Swaps at a computed helical minibinder interface on a STAS/SEC14 domain-containing protein from Algimonas

The target is a STAS/SEC14 domain-containing protein from Algimonas, and the sequence shown may be only one domain of it. Nothing here has been tested at the bench: the structures are models, and every effect on binding is a prediction.

Target sequence: MNDLNTANLTAKFEAPIVWLSVNGPVDREETIQTIEWFETLGESQDSYQLYLEIPKMHFPDLGSVRKTFLSLADIMRGLEACEKCAVVTDSPFLRSTAKIEGTAMPQMEVDSFGIVDLARAEDWLEAA

The modelled site is a largely greasy surface. One target helix supplies Leu62, Val65, Phe69, Leu72 and Met76, another stretch supplies Pro92, Phe93, Leu94 and Ala104, and loops add Met57, Phe59, Pro60, Met105 and Pro106. Charged target residues, notably Arg66, Glu80 and Glu101, punctuate it.

The binder is an 87-residue minibinder with three helices.

Starting design: NIEEILEKFLDAFEKELKKVNPKDFSDDDFGGLAKLTKEIFKKIEKDYFDELKEELKDYSKRTIKFYIQFYLLFLAYFYFAEQKKKQ

The two are predicted to dock like this:
């Protein structure tokens, strides 16, 4: 599985973990590349774990957010094999969302960790 | 044709979201934002969900609703952040 490297996003699969990092406002083209990358991963892997690092929240343009929604079926398909997702972030919105919505996530376990706790996130993913 | 129905659904959601005054939500009222998102979803879903379920028939009703509500929460968050910059 080749690495994905864009201006604002990187993804790397080191089995069984996907290391996904978001470091800026992801645009429409980057969104499409990421969706396709996860679709390819889901076709080849029975299961994987996701380490998602977003140190702070970035605000993409609303047109890009809209396009991501229109790709919902593709996104759901790419996430089918994901068993656990660790969200590593200091964003209060993402921490709150993981707490409120993460426990209701169908088919996968979701938890969040502050940036200073990234080693705990890795341990949590490996305990699977 | 999943994109066409999702586009109609999103248009309906945005129409309802535009009725809400951004000043009614503090920057850190994420629970209130999640509640608002779910209330709007419940108001509009009946007009679209049968088509959505047909296009996504491999997934349970619960799974489909969760992913849609999850994305709508992010949309509302970004929308209010943008609107507050205009004030």

In the starting model, the binder's helix 3 carries most of the contacts. Its Phe66 sits against target Glu101, Ala104, Met105 and Pro106, while Tyr77 and Phe78 cover the patch around target Phe59. Helix 1 contributes Leu6, Phe9 and Leu10 against target Phe69, with Glu7, Asp11 and Glu14 paired to target Arg66. Helix 2 adds Phe30 against target Phe93 and a salt bridge from Lys38 to target Glu101. This design is the first running best.

Trial 1 makes the swaps Y59D+F66N. The variant, modelled in complex with the target, is seemingly a much weaker binder, and the running best stays. Binder Tyr59, in the loop before helix 3, rests on target Met76 and Glu80 and hydrogen-bonds to Glu80; Asp59 keeps no steady contact. In helix 3, Asn66 gives up the broad contact of Phe66 for a side-chain hydrogen bond to the backbone of target Ala104. A likely reason is that an acid facing target Glu80 and a polar side chain in a greasy pocket both suit the site poorly, though the two effects cannot be separated.

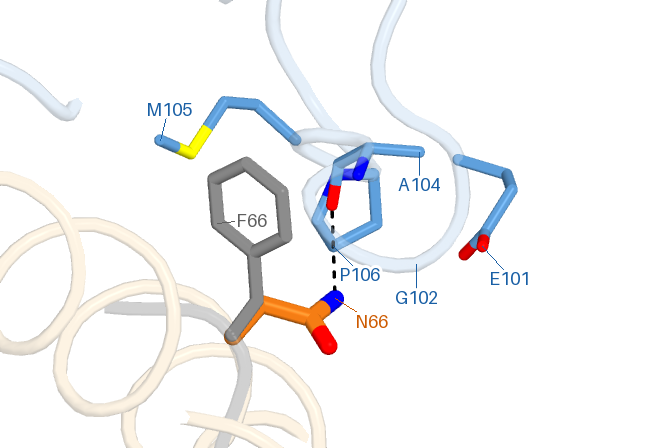
Close-up of F66N, with the old side chain in gray, the new one in orange and target residues Glu101, Gly102, Ala104, Met105 and Pro106 in blue. In every panel, a dashed line is a polar contact in that particular model; the text goes by what most predictions agree on, which may be fewer bonds.

Trial 2 returns to the starting design and makes F66I+A81M. Predicted target affinity versus the running best is similar, so nothing is carried forward. Ile66 keeps only target Ala104 of the four residues Phe66 touches. Near the end of helix 3, Met81 stays against target Phe59, as Ala81 does. The pair is tolerated perhaps because both new side chains remain nonpolar, although the lost contacts at position 66 might have suggested a cost.

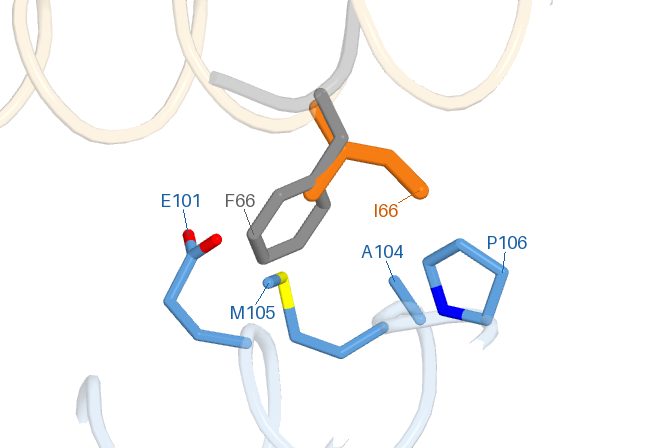
Close-up of F66I, with target residues Glu101, Ala104, Met105 and Pro106.

Trial 3 makes E14D+I68V. According to the prediction, this makes the binder no better or worse at holding the target, and the running best is unchanged. Asp14, on helix 1, preserves the salt bridge to target Arg66. Val68, on helix 3, still meets target Phe69 but no longer reaches Leu72. Elsewhere, Glu7 loses its salt bridge to Arg66 and Phe9 its contact with Phe69. Both swaps keep the character of the original side chain, charge in one case and greasiness in the other, which plausibly explains the small effect.

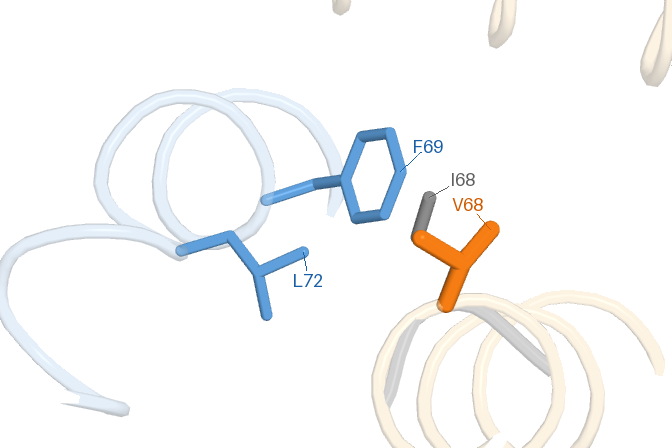
Close-up of I68V, with target residues Phe69 and Leu72.

Trial 4 makes E3Q+Y77L. The predicted outcome is a destabilized complex with the target, and the swaps are dropped. Position 3, at the start of helix 1, only grazes target Leu70 before and after. Tyr77, on helix 3, spans target Met57, Phe59 and Phe93, whereas Leu77 keeps the two phenylalanines and loses Met57. The smaller, non-aromatic side chain probably covers this patch less well, but the pair was tried together and the E3Q share is unknown.

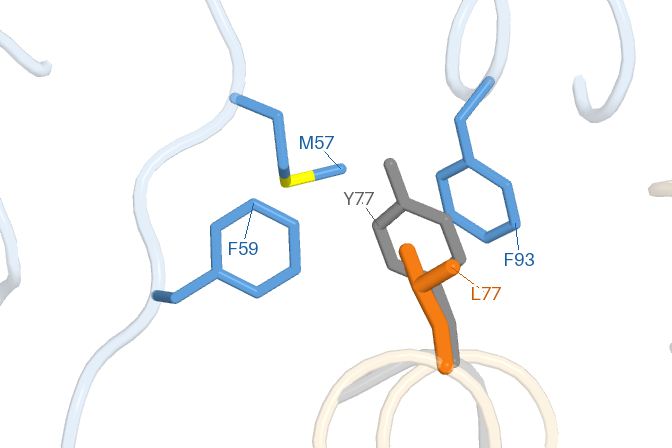
Close-up of Y77L, with target residues Met57, Phe59 and Phe93.

Trial 5 makes E7S+L75M. The binder with these swaps is predicted to be a comparable hit to the running best, which stays in place. On helix 1, Ser7 replaces the salt bridge of Glu7 with a hydrogen bond to the same target residue, Arg66. On helix 3, Met75 rests on target Val65 just as Leu75 does. The result may reflect that Arg66 still has acidic partners in Asp11 and Glu14, while position 75 remains greasy.

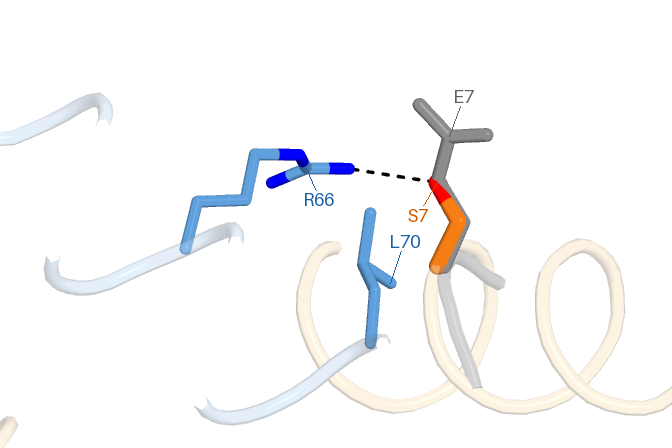
Close-up of E7S, with target residues Arg66 and Leu70.

Trial 6 makes R62P+F78L. The variant, modelled in complex with the target, is seemingly a weaker binder, and the running best holds. Arg62, near the start of helix 3, hydrogen-bonds through its side chain to the backbone of target Ala104; Pro62 instead touches target Pro106. Leu78 keeps target Phe59 and Val65 and gains Leu62, but leaves Met57 and Pro60. Losing an aromatic ring from a greasy patch may contribute, as may placing proline in a helix, and the trial cannot apportion the loss.

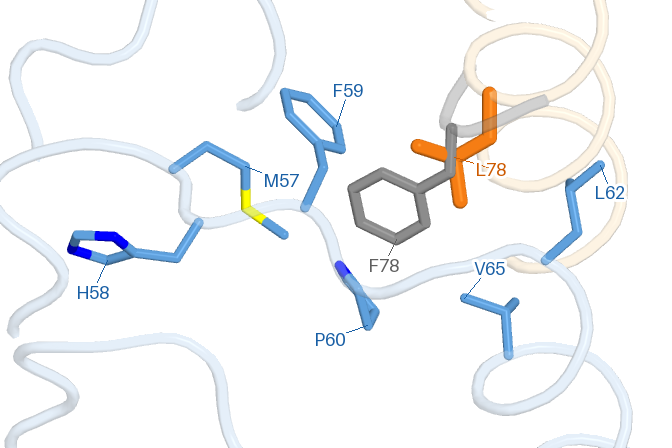
Close-up of F78L, with target residues Met57, His58, Phe59, Pro60, Leu62 and Val65.

Trial 7 makes F66I+Y79R, again on the starting design. Its target affinity versus the running best is predicted to be similar, and neither swap is kept. This time Ile66 holds target Ala104, Met105 and Pro106, losing only Glu101. Arg79, further along helix 3, settles on target Leu62, which Tyr79 merely brushes. As with the earlier F66I pair, a greasy residue at 66 appears sufficient, and the long arginine at 79 seems to be accommodated.

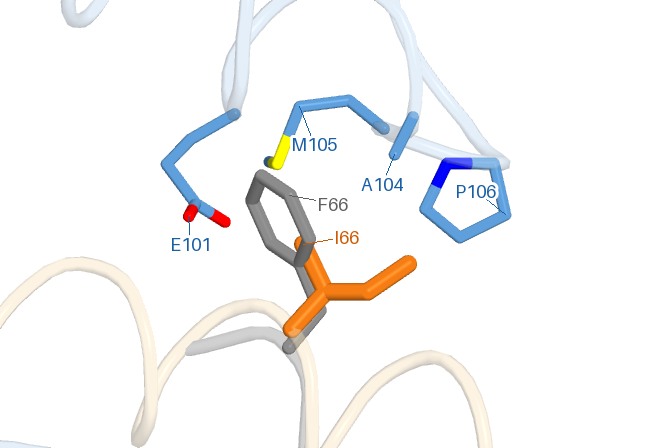
Close-up of F66I, with target residues Glu101, Ala104, Met105 and Pro106.

Trial 8 makes D11W+I68V. According to the prediction, the binder becomes no better or worse at holding the target, so the running best remains. Asp11, on helix 1, forms a salt bridge with target Arg66; Trp11 finds no steady partner. Val68 again keeps target Phe69 and loses Leu72. The Glu7 salt bridge disappears too, while Glu14 now rests on Arg66. So many lost contacts would suggest a weaker complex, and the contacts do not explain why the prediction shows none.

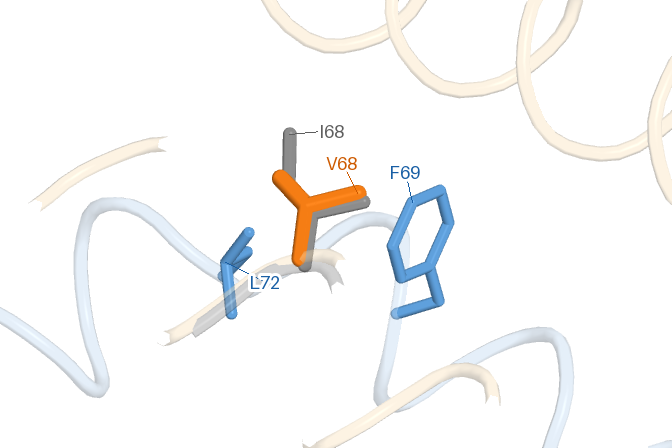
Close-up of I68V, with target residues Phe69 and Leu72.

Trial 9 makes I64W+Y77L. The predicted outcome is destabilization of the complex with the target, and the swaps are not carried forward. At position 64 on helix 3, both the old isoleucine and the new tryptophan have only marginal contact with target Met76. Leu77 once more keeps target Phe59 and Phe93 without Met57. Contacts from Leu6 to Leu72, Phe9 to Phe69 and Leu56 to Ala73 also vanish. Y77L now appears in two weaker pairs with different partners, which fits a need for an aromatic ring there without proving it.

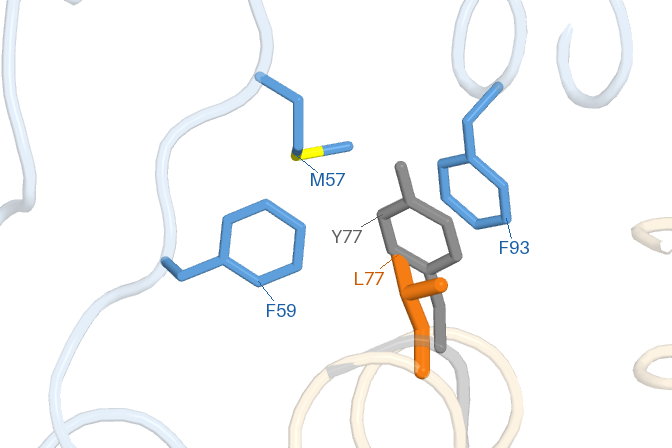
Close-up of Y77L, with target residues Met57, Phe59 and Phe93.

Trial 10 makes I68Y+F78I. The binder with these swaps is predicted to be a much weaker hit than the running best, which stays. Tyr68 keeps target Leu72 but loses Phe69, the contact that Val68 retains. Ile78 touches target Phe59, Leu62 and Val65, giving up Met57 and Pro60, much as Leu78 does. The salt bridge from Lys38 to target Glu101 is also gone. A bulkier, partly polar residue at 68 and a lost ring at 78 are both plausible causes, and they remain entangled.

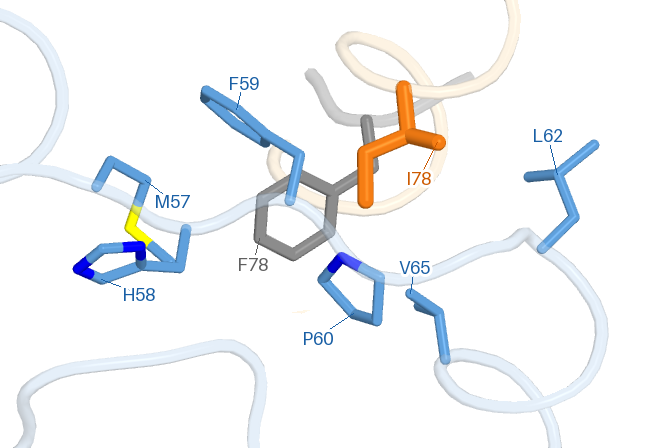
Close-up of F78I, with target residues Met57, His58, Phe59, Pro60, Leu62 and Val65.

Trial 11 makes L10P+Y79H. The variant, modelled in complex with the target, is seemingly a far weaker binder, and it is set aside. Leu10, in the middle of helix 1, normally covers target Arg66 and Phe69, while Tyr79 lies close to Leu62. For the variant, the model gives no placement reliable enough to read contacts from. Proline commonly disrupts helices, so L10P is a reasonable suspect, but the contacts cannot confirm it.

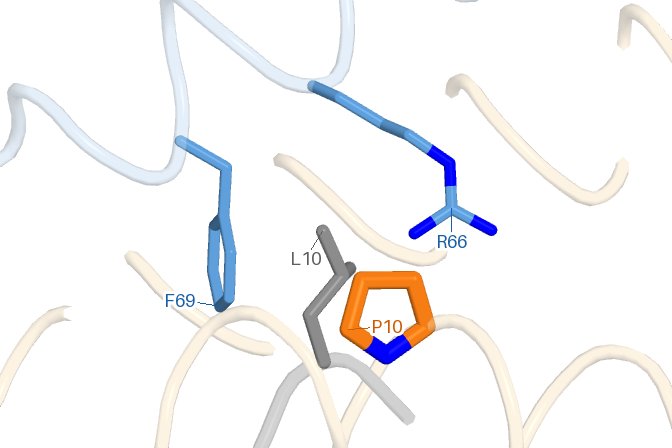
Close-up of L10P, with target residues Arg66 and Phe69.

Trial 12 makes K38G+Y77W. Target affinity versus the running best is predicted to be much lower, and the starting design stays in place. Gly38, on helix 2, has no side chain with which to replace the lysine's salt bridge to target Glu101. Trp77 remains on target Met57 and Phe93 but leaves Phe59. The lost charge pairing is a likely contributor; whether the larger ring at 77 also costs something is unresolved.

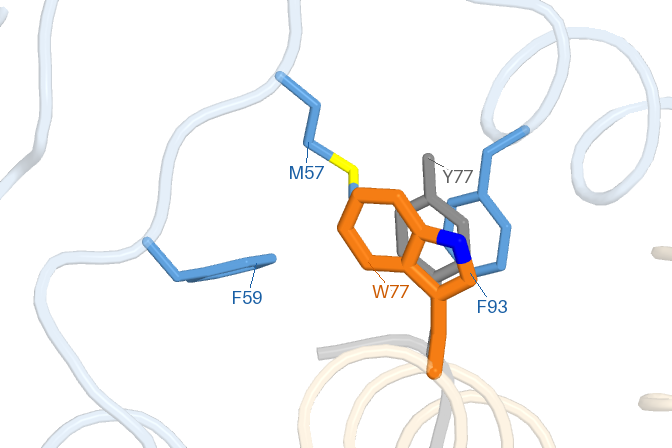
Close-up of Y77W, with target residues Met57, Phe59 and Phe93.

Trial 13 makes R62I+Y71I. According to the prediction, these swaps make the binder better at holding the target, and both are carried forward into a new running best. Ile62 loses the hydrogen bond to the backbone of target Ala104 and gains no steady contact. Ile71, on helix 3, stays on target Thr68 and Phe69, as Tyr71 does. The listed contacts therefore do not account for the gain; two greasier side chains beside a greasy surface may help, but that is only an inference.

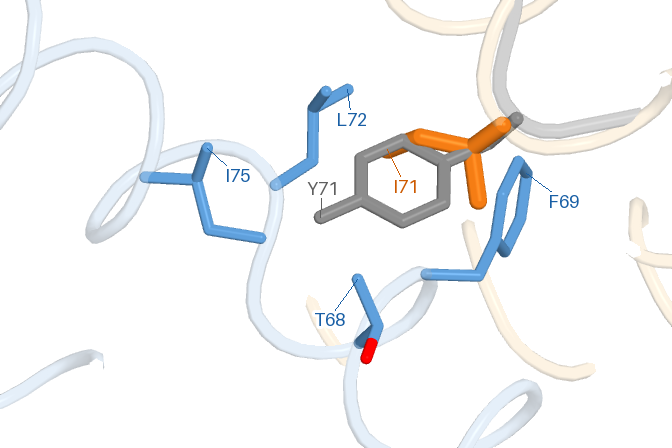
Close-up of Y71I, with target residues Thr68, Phe69, Leu72 and Ile75.

Trial 14 builds on that new running best with I2M+Y67I. The predicted outcome is a strongly destabilized complex with the target, and the swaps are dropped. Ile2, at the start of helix 1, just reaches target Ala73, and Met2 has no steady contact. Tyr67, on helix 3, covers target Met76, Leu79 and Met105; Ile67 keeps Met76, adds Leu72 and loses the other two. The Lys38 salt bridge to target Glu101 also goes. Loss of the broad aromatic side chain at 67 is a plausible cause, shared with an unknown contribution from I2M.

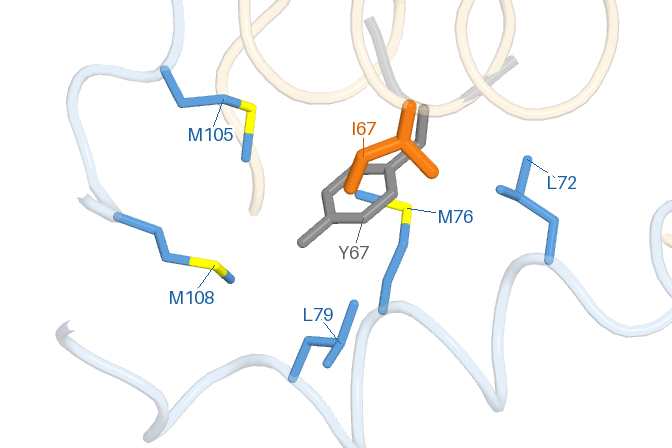
Close-up of Y67I, with target residues Leu72, Met76, Leu79, Met105 and Met108.

Trial 15 makes F70L+L75F, also on the design carrying R62I and Y71I. The binder with these swaps is predicted to be a stronger hit than the running best, and it takes over that role. Leu70, on helix 3, keeps target Glu101 but leaves Thr97. Phe75 holds target Val65 and adds Leu62. The extra greasy contact at 75 offers a reasonable explanation, though F70L came along and its own effect is not isolated.

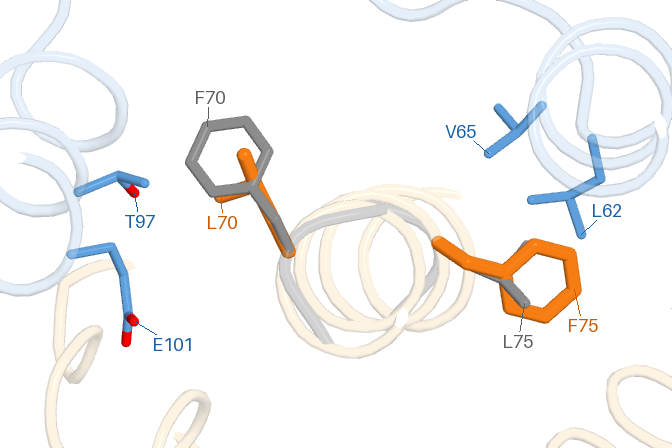
Close-up of L75F and F70L, with target residues Leu62, Val65, Thr97 and Glu101.

Trial 16 makes D11S+F66M on the design that now carries all four accepted swaps. The variant, modelled in complex with the target, is seemingly no different as a binder, so the running best stands. Ser11 barely meets target Arg66, in place of the salt bridge from Asp11. Met66 keeps target Ala104, Met105 and Pro106 and loses only Glu101. The result fits the idea that position 66 accepts any of several greasy side chains and that Asp11 is not essential.

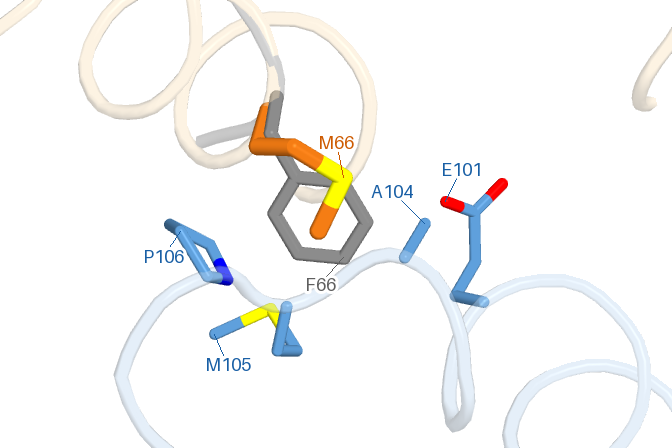
Close-up of F66M, with target residues Glu101, Ala104, Met105 and Pro106.

The overall best is therefore the design from trial 15, the starting sequence with R62I, Y71I, F70L and L75F, predicted to bind better than the start.

Final design: NIEEILEKFLDAFEKELKKVNPKDFSDDDFGGLAKLTKEIFKKIEKDYFDELKEELKDYSKITIKFYIQLILLFFAYFYFAEQKKKQ

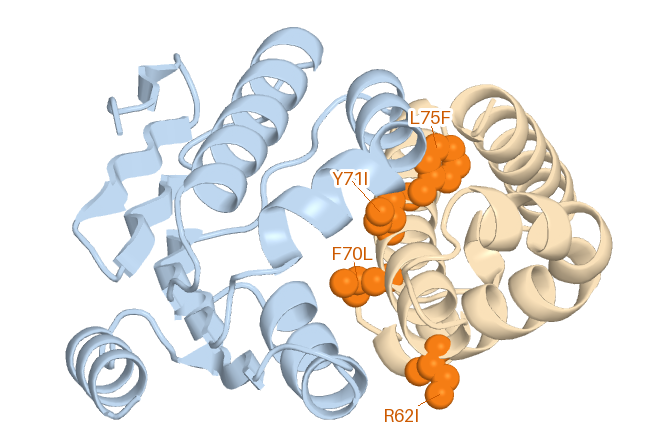
The whole final complex, with the target in pale blue, the binder in pale orange and the side chains that differ from the start as orange spheres.

Taken together, the predictions favor a binder whose third helix lays a continuous greasy face on this target. Positions 77 and 78 carry the patch around target Met57, Phe59 and Val65, and the original Tyr77 and Phe78 are best kept: every replacement tried there came in a weaker pair, though never alone. Tyr67, over target Met76 and Met105, deserves the same caution. Position 66 needs a greasy side chain but not a particular one, since isoleucine and methionine were tolerated and asparagine appeared only in a much weaker pair. Position 68 accepts valine, while tyrosine there is suspect. Phenylalanine at 75 and isoleucine at 71 belong to the improved pairs, so they are sensible choices without being proven causes.

Charge matters more selectively. Target Arg66 is met by three acids on helix 1, and changing Glu7, Asp11 or Glu14 one at a time, each alongside another swap, brought no predicted loss. Lys38 opposite target Glu101 looks more valuable, because its contact is missing in several much weaker variants, always with other changes present. What the predictions advise against is an acid near target Glu80, a polar residue at 66, and proline within the binder's helices, with the reminder that each of these was seen only in combination.